Reading edits to a nanobody against McjB

The target is the microcin J25-processing protein McjB C-terminal domain-containing protein from Brevibacterium.

Target sequence: MVVPRPSFNGGIIRRVRTLVTIGSAKLLATRRPATIEKILRRVAVRCRPATAESSLSLRRDVEALSVTCAGEGCLPRSIAICLLSAQAGLRWPTWKTGVTLEPFRAHAWVECGDKPIGEPKDFRAGDYLVTIEIGAGRDW

Starting nanobody, numbered sequentially rather than by an antibody scheme: QLQLVESGGGLVQAGGSMRLSCAASGSFIISLNGWHRQAPGKQRELVAAIVDDDTFYDDSVKGRFTISRDNTKNTVYLQMNSLKVEDTAVYYCARFELYRGNYQYWGQGTQVTVSS

Structure prediction before any mutation:
């Protein structure tokens, strides 16, 4: 499957750090939901809210370096964005998972100021029943 | 290669109870699990769904059916109480996994027949 991917525009150190974090996110994504939530809440509690611009930039980096995250791997993609944001300055976009029953689907994404980051133009967060929501633990 | 195996179907008298089970191979991850049913001549319809601890039910079964899961057995259940003849259908379990997005899995189906 061919997926349009952005180019990675960082140096070697940032590339390596991003790849390691993607690997960690993929591993965490194989864990039980309670474990994922527990770990992400522990990281988020130390963080202030992220900006939309920085979160989109991180999403582009993750998509550039991972075919899975550029395509249908919404769970590891969303986790990787959050973990990279925390590493880059203790910032956290709101991490969400949700479901819709018609069609029968599940999705994971991040938001800043109630706006989904980097999702398709026709994505409507309001159509989803939000199942997990993890925002930054600190204000501004 | 995730496989879903339903069990527990059969014949039951109206007003009776039955529990369906859906065992999955592999690890249990964040996923939407559900039960659908298809009566003869009708479209397949969602009956109940569970993700994490949140449950959802079709109005026709609310209060009578309970979806639950056992993470240690990687199994999802549908407890059906106060069964009606209208509940007669083939019941399918389904799972949508978040990891790769497009992995929607269906079981083979189990017949539930409610006699009056």
């Amino acid at each position: 499957m061919v997926v349009p991917r952005p180019s990675f525009n960082g140096g070697i150190i940032r590339r390596v750090r991003t790849l390691v974090t993607i690997g960690s996110a993929k591993l965490l994504a194989t864990r039980r939901p309670a474990t994922i939530e527990k770990i992400l809440r522990r990281v988020a509690v130390r963080c202030r809210p992220a900006t939309a611009e920085s979160s989109l930039s991180l999403r582009r980096d993750v998509e550039a370096l991972s075919v899975t995250c550029a395509g249908e791997g919404c769970l590891p993609r969303s986790i990787a964005i959050c973990l990279l944001s925390a590493q880059a300055g203790l910032r956290w976009p709101t991490w969400k998972t949700g479901v819709t029953l018609e069609p029968f689907r599940a999705h994971a994404w991040v938001e800043c100021g109630d706006k989904p980051i980097g999702e398709p133009k026709d994505f409507r967060a309001g159509d989803y029943l939000v199942t997990i929501e993890i925002g930054a633990g600190r204000d501004w | 290669q995730l496989q879903l195996v339903e069990s527990g179907g059969g014949l039951v008298q109206a007003g009776g109870s039955m529990r369906l089970s859906c065992a999955a191979s592999g690890s249990f991850i964040i996923s939407l699990n559900g039960w659908h049913r298809q009566a003869p001549g009708k479209q397949r319809e969602l009956v109940a769904a569970i993700v994490d601890d949140d449950t959802f039910y079709d109005d026709s079964v609310k209060g009578r059916f309970t979806i639950s899961r056992d993470n240690t057995k990687n199994t999802v259940y549908l407890q059906m109480n106060s069964l009606k003849v209208e509940d007669t259908a083939v019941y399918y379990c389904a799972r949508f996994e978040l990891y790769r997005g497009n992995y929607q899995y269906w079981g083979q189906g189990t017949q539930v027949t409610v006699s009056s």

Nothing here is measured in a lab: the structures are computed, and each effect is judged from the predicted interface.

What does Q104V, in the binder's CDR3, do to the starting design?

Prediction: The modelled interaction stays about the same. Glutamine and valine both rest against target F104, which suggests that this contact does not need the amide. Binder L32 loses its contact with target R105 at no evident cost. The starting design remains the incumbent, the best design so far.

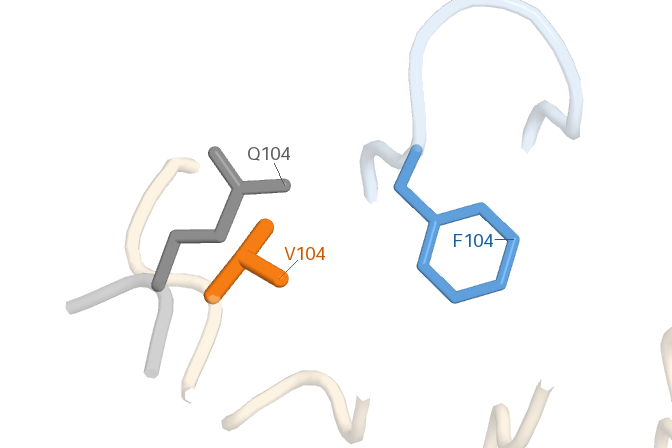
Q104V beside target F104, with the old side chain in gray, the new one in orange and the target in blue. Here and below, any dashes link polar atoms that lie close in one sampled model; some don't hold up in repeat predictions, and the text doesn't count them.

How does the binder fare with L32E/R100N, in CDR1 and CDR3?

Prediction: The modelled interaction gets weaker, and neither edit is kept. In the incumbent, L32 lies against target V99, L101, F104 and R105, while binder R100 only grazes target E72 and G73. The candidate cannot be placed reliably, so its contacts are unknown. A carboxylate would plausibly suit that largely nonpolar patch poorly, but either edit could be responsible.

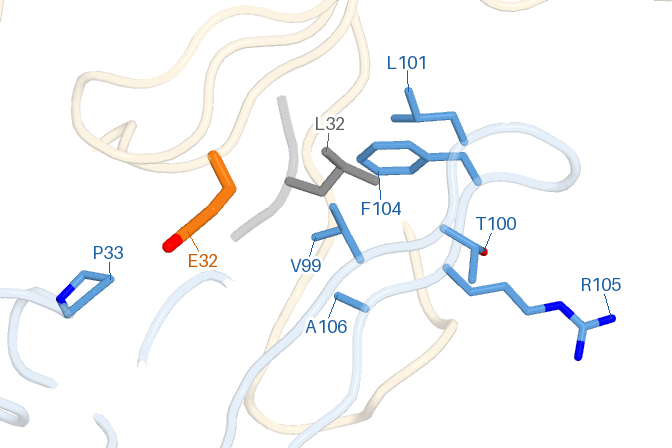
L32E with target P33, V99, T100, L101, F104, R105 and A106.

What follows from R95P in CDR3?

Prediction: A weaker modelled interaction follows, so the incumbent stands. Binder R95 hardly reaches target F104, and the candidate has no dependable pose, so contacts explain little. Proline restricts the backbone and removes its amide hydrogen, which may disturb the base of the loop.

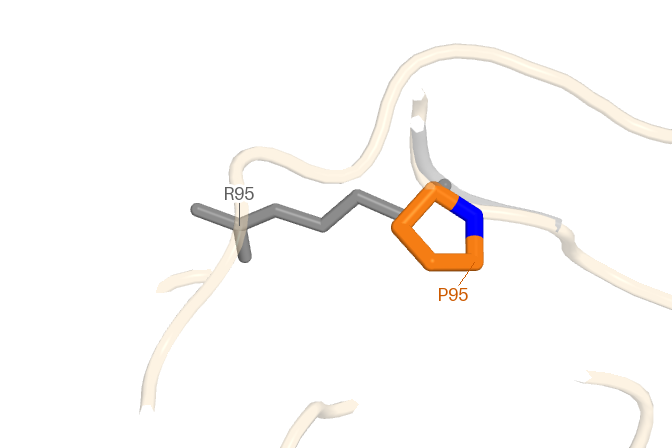
R95P laid onto the earlier design's pose, with no target residue close enough to draw.

What happens with F28Y/A94M, in CDR1 and CDR3?

Prediction: The pair weakens the modelled interaction and is dropped. Binder F28 only brushes target R32, whereas the small binder A94 sits against target F104. The candidate's placement is uncertain. Methionine may crowd the target's ring, although its effect cannot be separated from that of the added tyrosine hydroxyl.

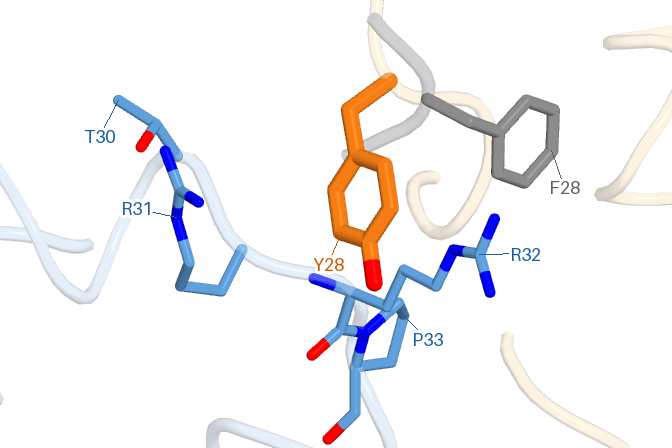
F28Y laid onto the earlier design's pose, near target T30, R31, R32 and P33.

How does I29F/G101D, also in CDR1 and CDR3, compare with the incumbent?

Prediction: The modelled interaction gets stronger, and this candidate becomes the incumbent. Binder I29 rests on target T30, while its replacement skims target A29 and P33. Binder G101 shares a backbone hydrogen bond with target E72, which the aspartate only grazes in this model; binder N102 now bonds to that target backbone instead. These shifts do not clearly explain the gain, and neither edit can take sole credit.

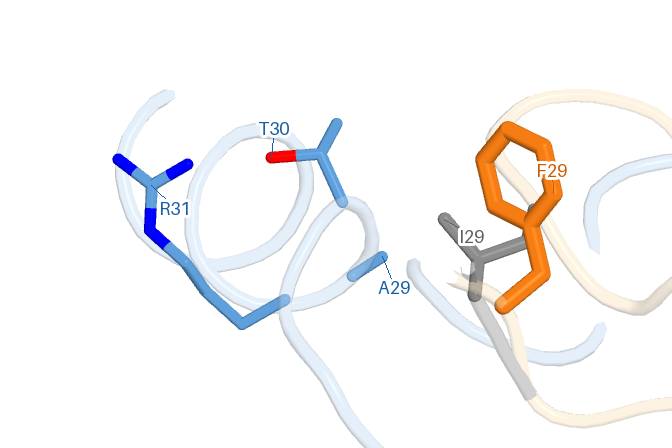
I29F with target A29, T30 and R31.

What is the effect of V51F in CDR2?

Prediction: The modelled interaction becomes much stronger, and V51F is carried forward. Valine contacts target V99 and T131; phenylalanine keeps both and also reaches target T97. The larger ring probably covers this strand surface more fully, since valine and threonine both offer methyl groups to pack against. Nearby, binder F56 gains contact with target V99, and binder D52 settles against target P33, close to the like charge of target E37.

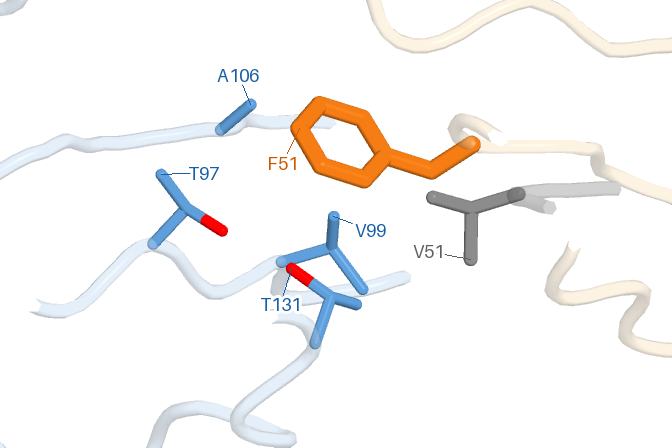
V51F with target T97, V99, A106 and T131.

Where does R100K, in CDR3, leave the binder?

Prediction: The modelled interaction is essentially unchanged, and the incumbent keeps R100. Arginine lightly touches target E72 and G73, and lysine does the same while also brushing target T68. Both carry a positive charge at a loosely engaged position, which may be why the swap and the few contact shifts elsewhere matter so little.

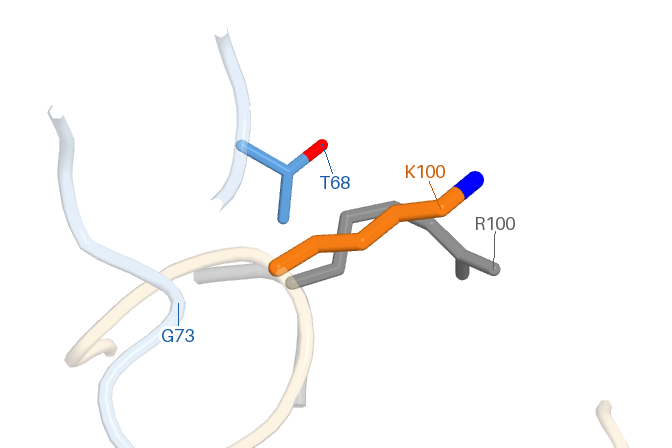
R100K with target T68 and G73.

What comes of L32N/N102H, in CDR1 and CDR3?

Prediction: This candidate's modelled interaction is far weaker, and it is set aside. The incumbent's L32 nestles against target V99, F104 and R105, and its N102 hydrogen-bonds to target E72. No trustworthy pose emerges after the edits. Both candidates with a polar residue at binder position 32 lose ground, consistent with a need for a nonpolar side chain, but each carries a second edit.

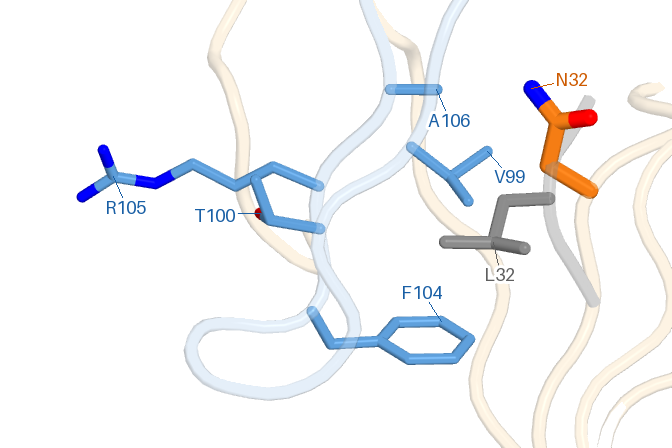
L32N laid onto the earlier design's pose, with target V99, T100, F104, R105 and A106.

What does D52N do in CDR2?

Prediction: It leaves the modelled interaction about level and is not adopted. Asparagine keeps the aspartate's contact with target P33 while removing the negative charge near target E37, and binder F51 gains contact with target A106. The apparent repulsion therefore seems to cost little, perhaps because water screens it.

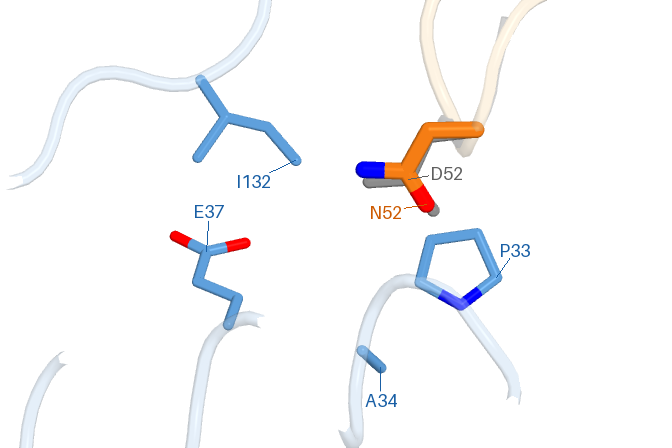
D52N with target P33, A34, E37 and I132.

How does the interface respond to N102K in CDR3?

Prediction: The modelled interaction strengthens, and N102K joins the incumbent. Asparagine hydrogen-bonds to target E72; lysine still lies against that glutamate and forms a salt bridge with it. Pairing opposite charges is a likely source of the gain, though the loop's other contacts also shift. Binder L98 trades target C74 for T97 and A108, while binder Y99 loses target K26 and gains a backbone hydrogen bond with target C74.

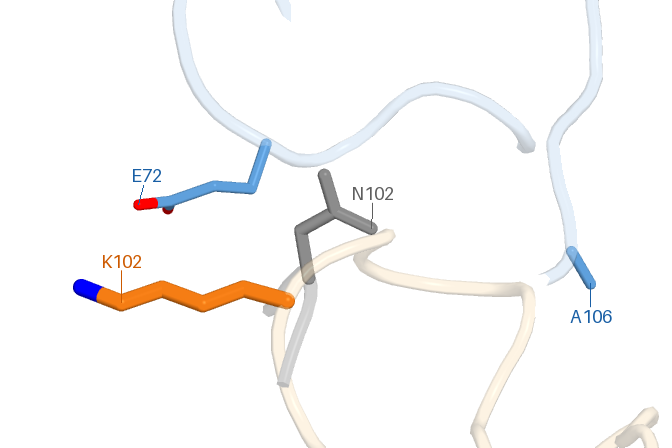
N102K with target E72 and A106.

What happens when CDR3 takes L98V?

Prediction: The modelled interaction gets much weaker, so leucine stays. Binder L98 reaches target L75, T97, A106, H107 and A108. Valine retains target L75 and A106 and picks up C74, but loses the rest, and the backbone bond between binder Y99 and target C74 disappears. Being nonpolar is apparently not enough here: valine is shorter and branches nearer the backbone, so it probably leaves the site underfilled.

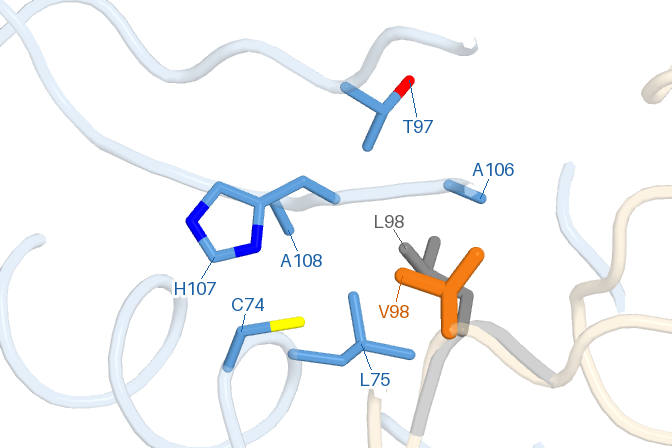
L98V with target C74, L75, T97, A106, H107 and A108.

How does the neighboring edit Y99S fare?

Prediction: With serine the modelled interaction is weaker, and the incumbent holds. Binder Y99 lies against target A29 and P76, whereas serine only skims them and nearby T30 and L75. The backbone bond to target C74 goes, as do binder L98's contacts with target T97 and A108. The ring may both cover the helical surface and steady the loop; a new hydrogen bond from binder K102 to target H107 does not make up the loss.

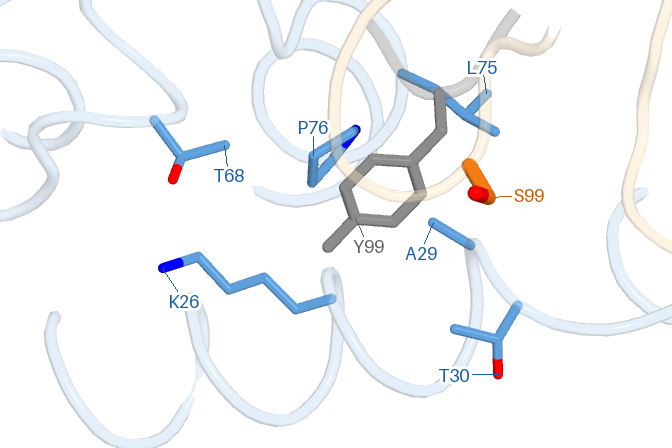
Y99S with target K26, A29, T30, T68, L75 and P76.

What is the result of F96S/Y99F, both in CDR3?

Prediction: Together they weaken the modelled interaction sharply, and neither is retained. Binder F96 contacts target F104, R105 and A106; serine keeps R105 and hydrogen-bonds to the A106 backbone, but loses F104. At binder position 99, phenylalanine still covers target A29 and P76 and adds K26, while the backbone bond to target C74 passes to binder L98. Lost aromatic packing on target F104 is a plausible cause, though neither edit is tested alone.

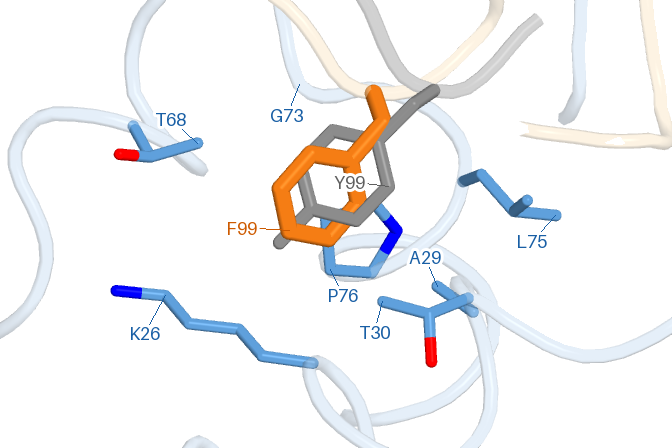
Y99F with target K26, A29, T30, T68, G73, L75 and P76.

What about G34A/D54N, in CDR1 and CDR2?

Prediction: The modelled interaction comes out far weaker, leaving the incumbent in place. Both positions go from glancing to closer contact, binder A34 with target F104 and binder N54 with target T131. Meanwhile binder L46 loses target F104, binder L32 loses target R105, and binder Y99 loses its bond to target C74. The added methyl may disturb an already snug fit around the target's ring, but the CDR2 edit could also contribute.

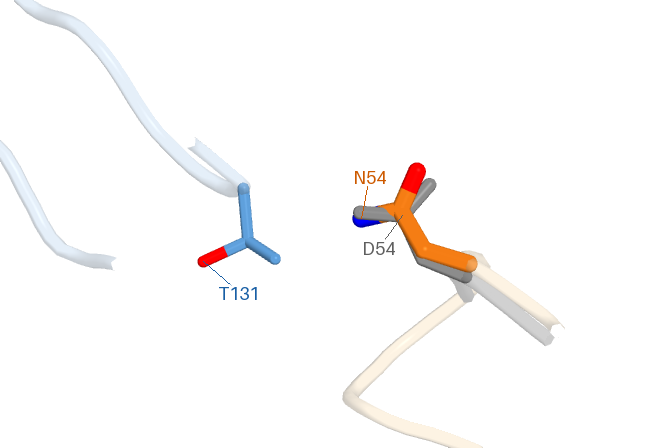
D54N with target T131.

How does F28L in CDR1 compare?

Prediction: There is no appreciable change in the modelled interaction, and the incumbent keeps F28. The phenylalanine leans on target R32, while leucine makes no consistent contact with the target. That contact therefore appears to contribute little.

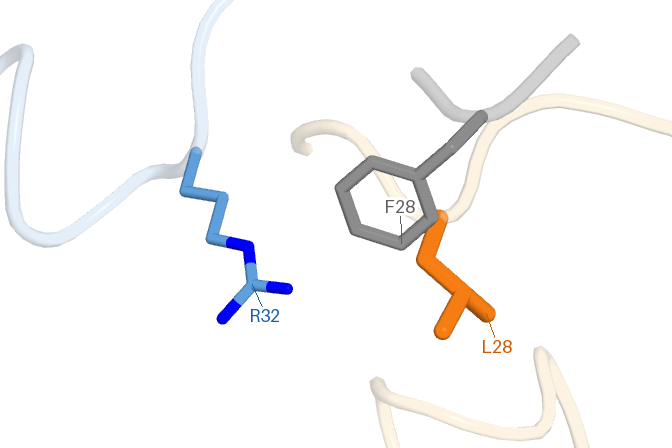
F28L with target R32.

What does F96R do in CDR3?

Prediction: It makes the modelled interaction weaker and is discarded. Arginine still contacts target F104 and R105 but loses A106. Hydrogen bonds from binder Y99 and Q104 to the backbones of target C74 and F104, respectively, also vanish. A flexible, charged chain probably fits here less well than a flat nonpolar ring, especially beside the target's own arginine.

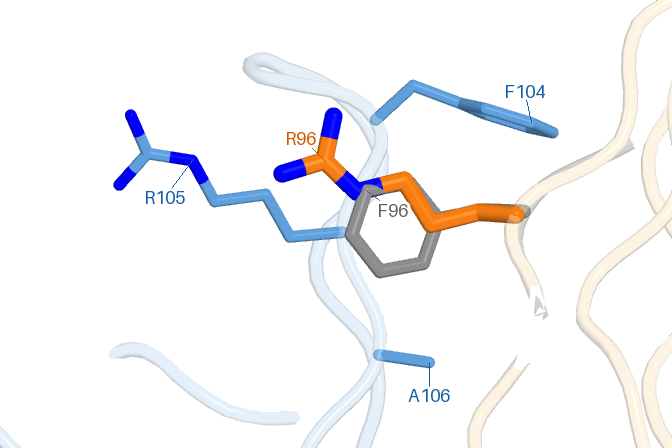
F96R with target F104, R105 and A106.

What follows from D52W in CDR2?

Prediction: The modelled interaction weakens, so aspartate remains. Tryptophan keeps the contact with target P33 and extends to target I36, W95, T97 and I132. However, binder L98 loses target T97 and A108, and binder Y99 loses its backbone bond with target C74. The bulky ring may win its contacts at the expense of a better CDR3 fit.

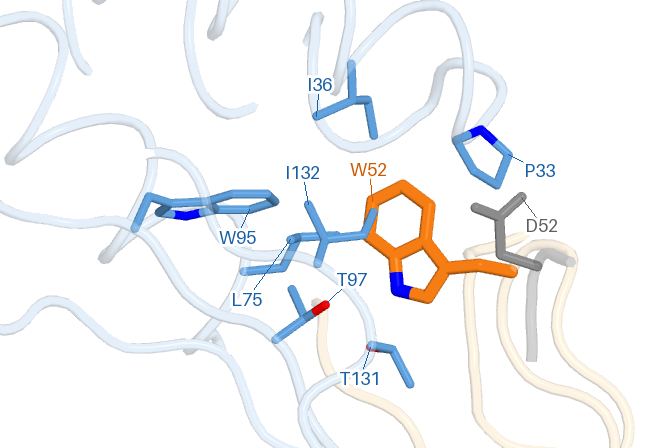
D52W with target P33, I36, L75, W95, T97, T131 and I132.

How does the binder fare with F56L/R100G, in CDR2 and CDR3?

Prediction: A much weaker modelled interaction results, and the incumbent stands. Binder F56 spans target V99, L101 and L129, of which leucine reaches only L101. Binder R100 rests against target E72 in the incumbent, while glycine scarcely meets E72 and G73. Reduced nonpolar coverage and a more flexible CDR3 could each play a part.

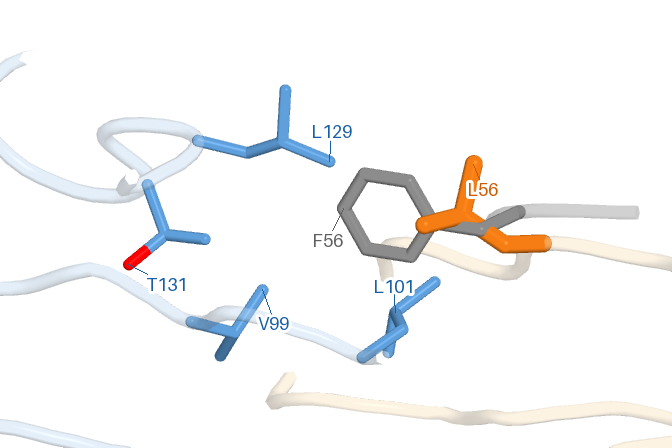
F56L with target V99, L101, L129 and T131.

The best design overall carries I29F/V51F/G101D/N102K. Its modelled interaction is much stronger than that of the starting nanobody, and its interface is predicted with confidence.

Final sequence: QLQLVESGGGLVQAGGSMRLSCAASGSFFISLNGWHRQAPGKQRELVAAIFDDDTFYDDSVKGRFTISRDNTKNTVYLQMNSLKVEDTAVYYCARFELYRDKYQYWGQGTQVTVSS

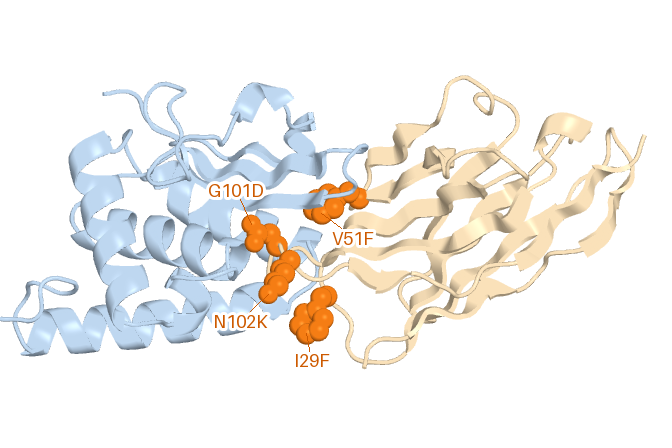
The whole final complex, with the target in pale blue, the binder in pale orange and the side chains that differ from the start as orange spheres.

Against this target, the predictions favor broad nonpolar coverage of the strands and the adjoining loop. Binder positions 51 and 56 cover target V99, L101, L129 and T131 with phenylalanines, the evidence being clearest at 51. Binder position 98 favors leucine's reach toward target T97, H107 and A108. Aromatic rings suit binder position 96, against target F104, and position 99, against target A29 and P76. Binder L32, H36, L46 and A94 complete the surroundings of target F104.

Among polar contacts, the predictions favor lysine at binder position 102, opposite target E72. Binder F29 and D101 are supported only as a pair; in the final model, the first rests on target T30 and the second hydrogen-bonds to target H107 and the E72 backbone. Binder positions 28, 52, 100 and 104 each tolerate a modest swap.

The predictions argue against shrinking binder L98 or Y99, and against proline at 95, arginine at 96 or tryptophan at 52. Paired edits also suggest, less firmly, avoiding polar residues at binder position 32, extra bulk at 34 or 94, and a smaller side chain at 56. Added contacts are favored only when they leave the fit of CDR3 and the packing around target F104 intact.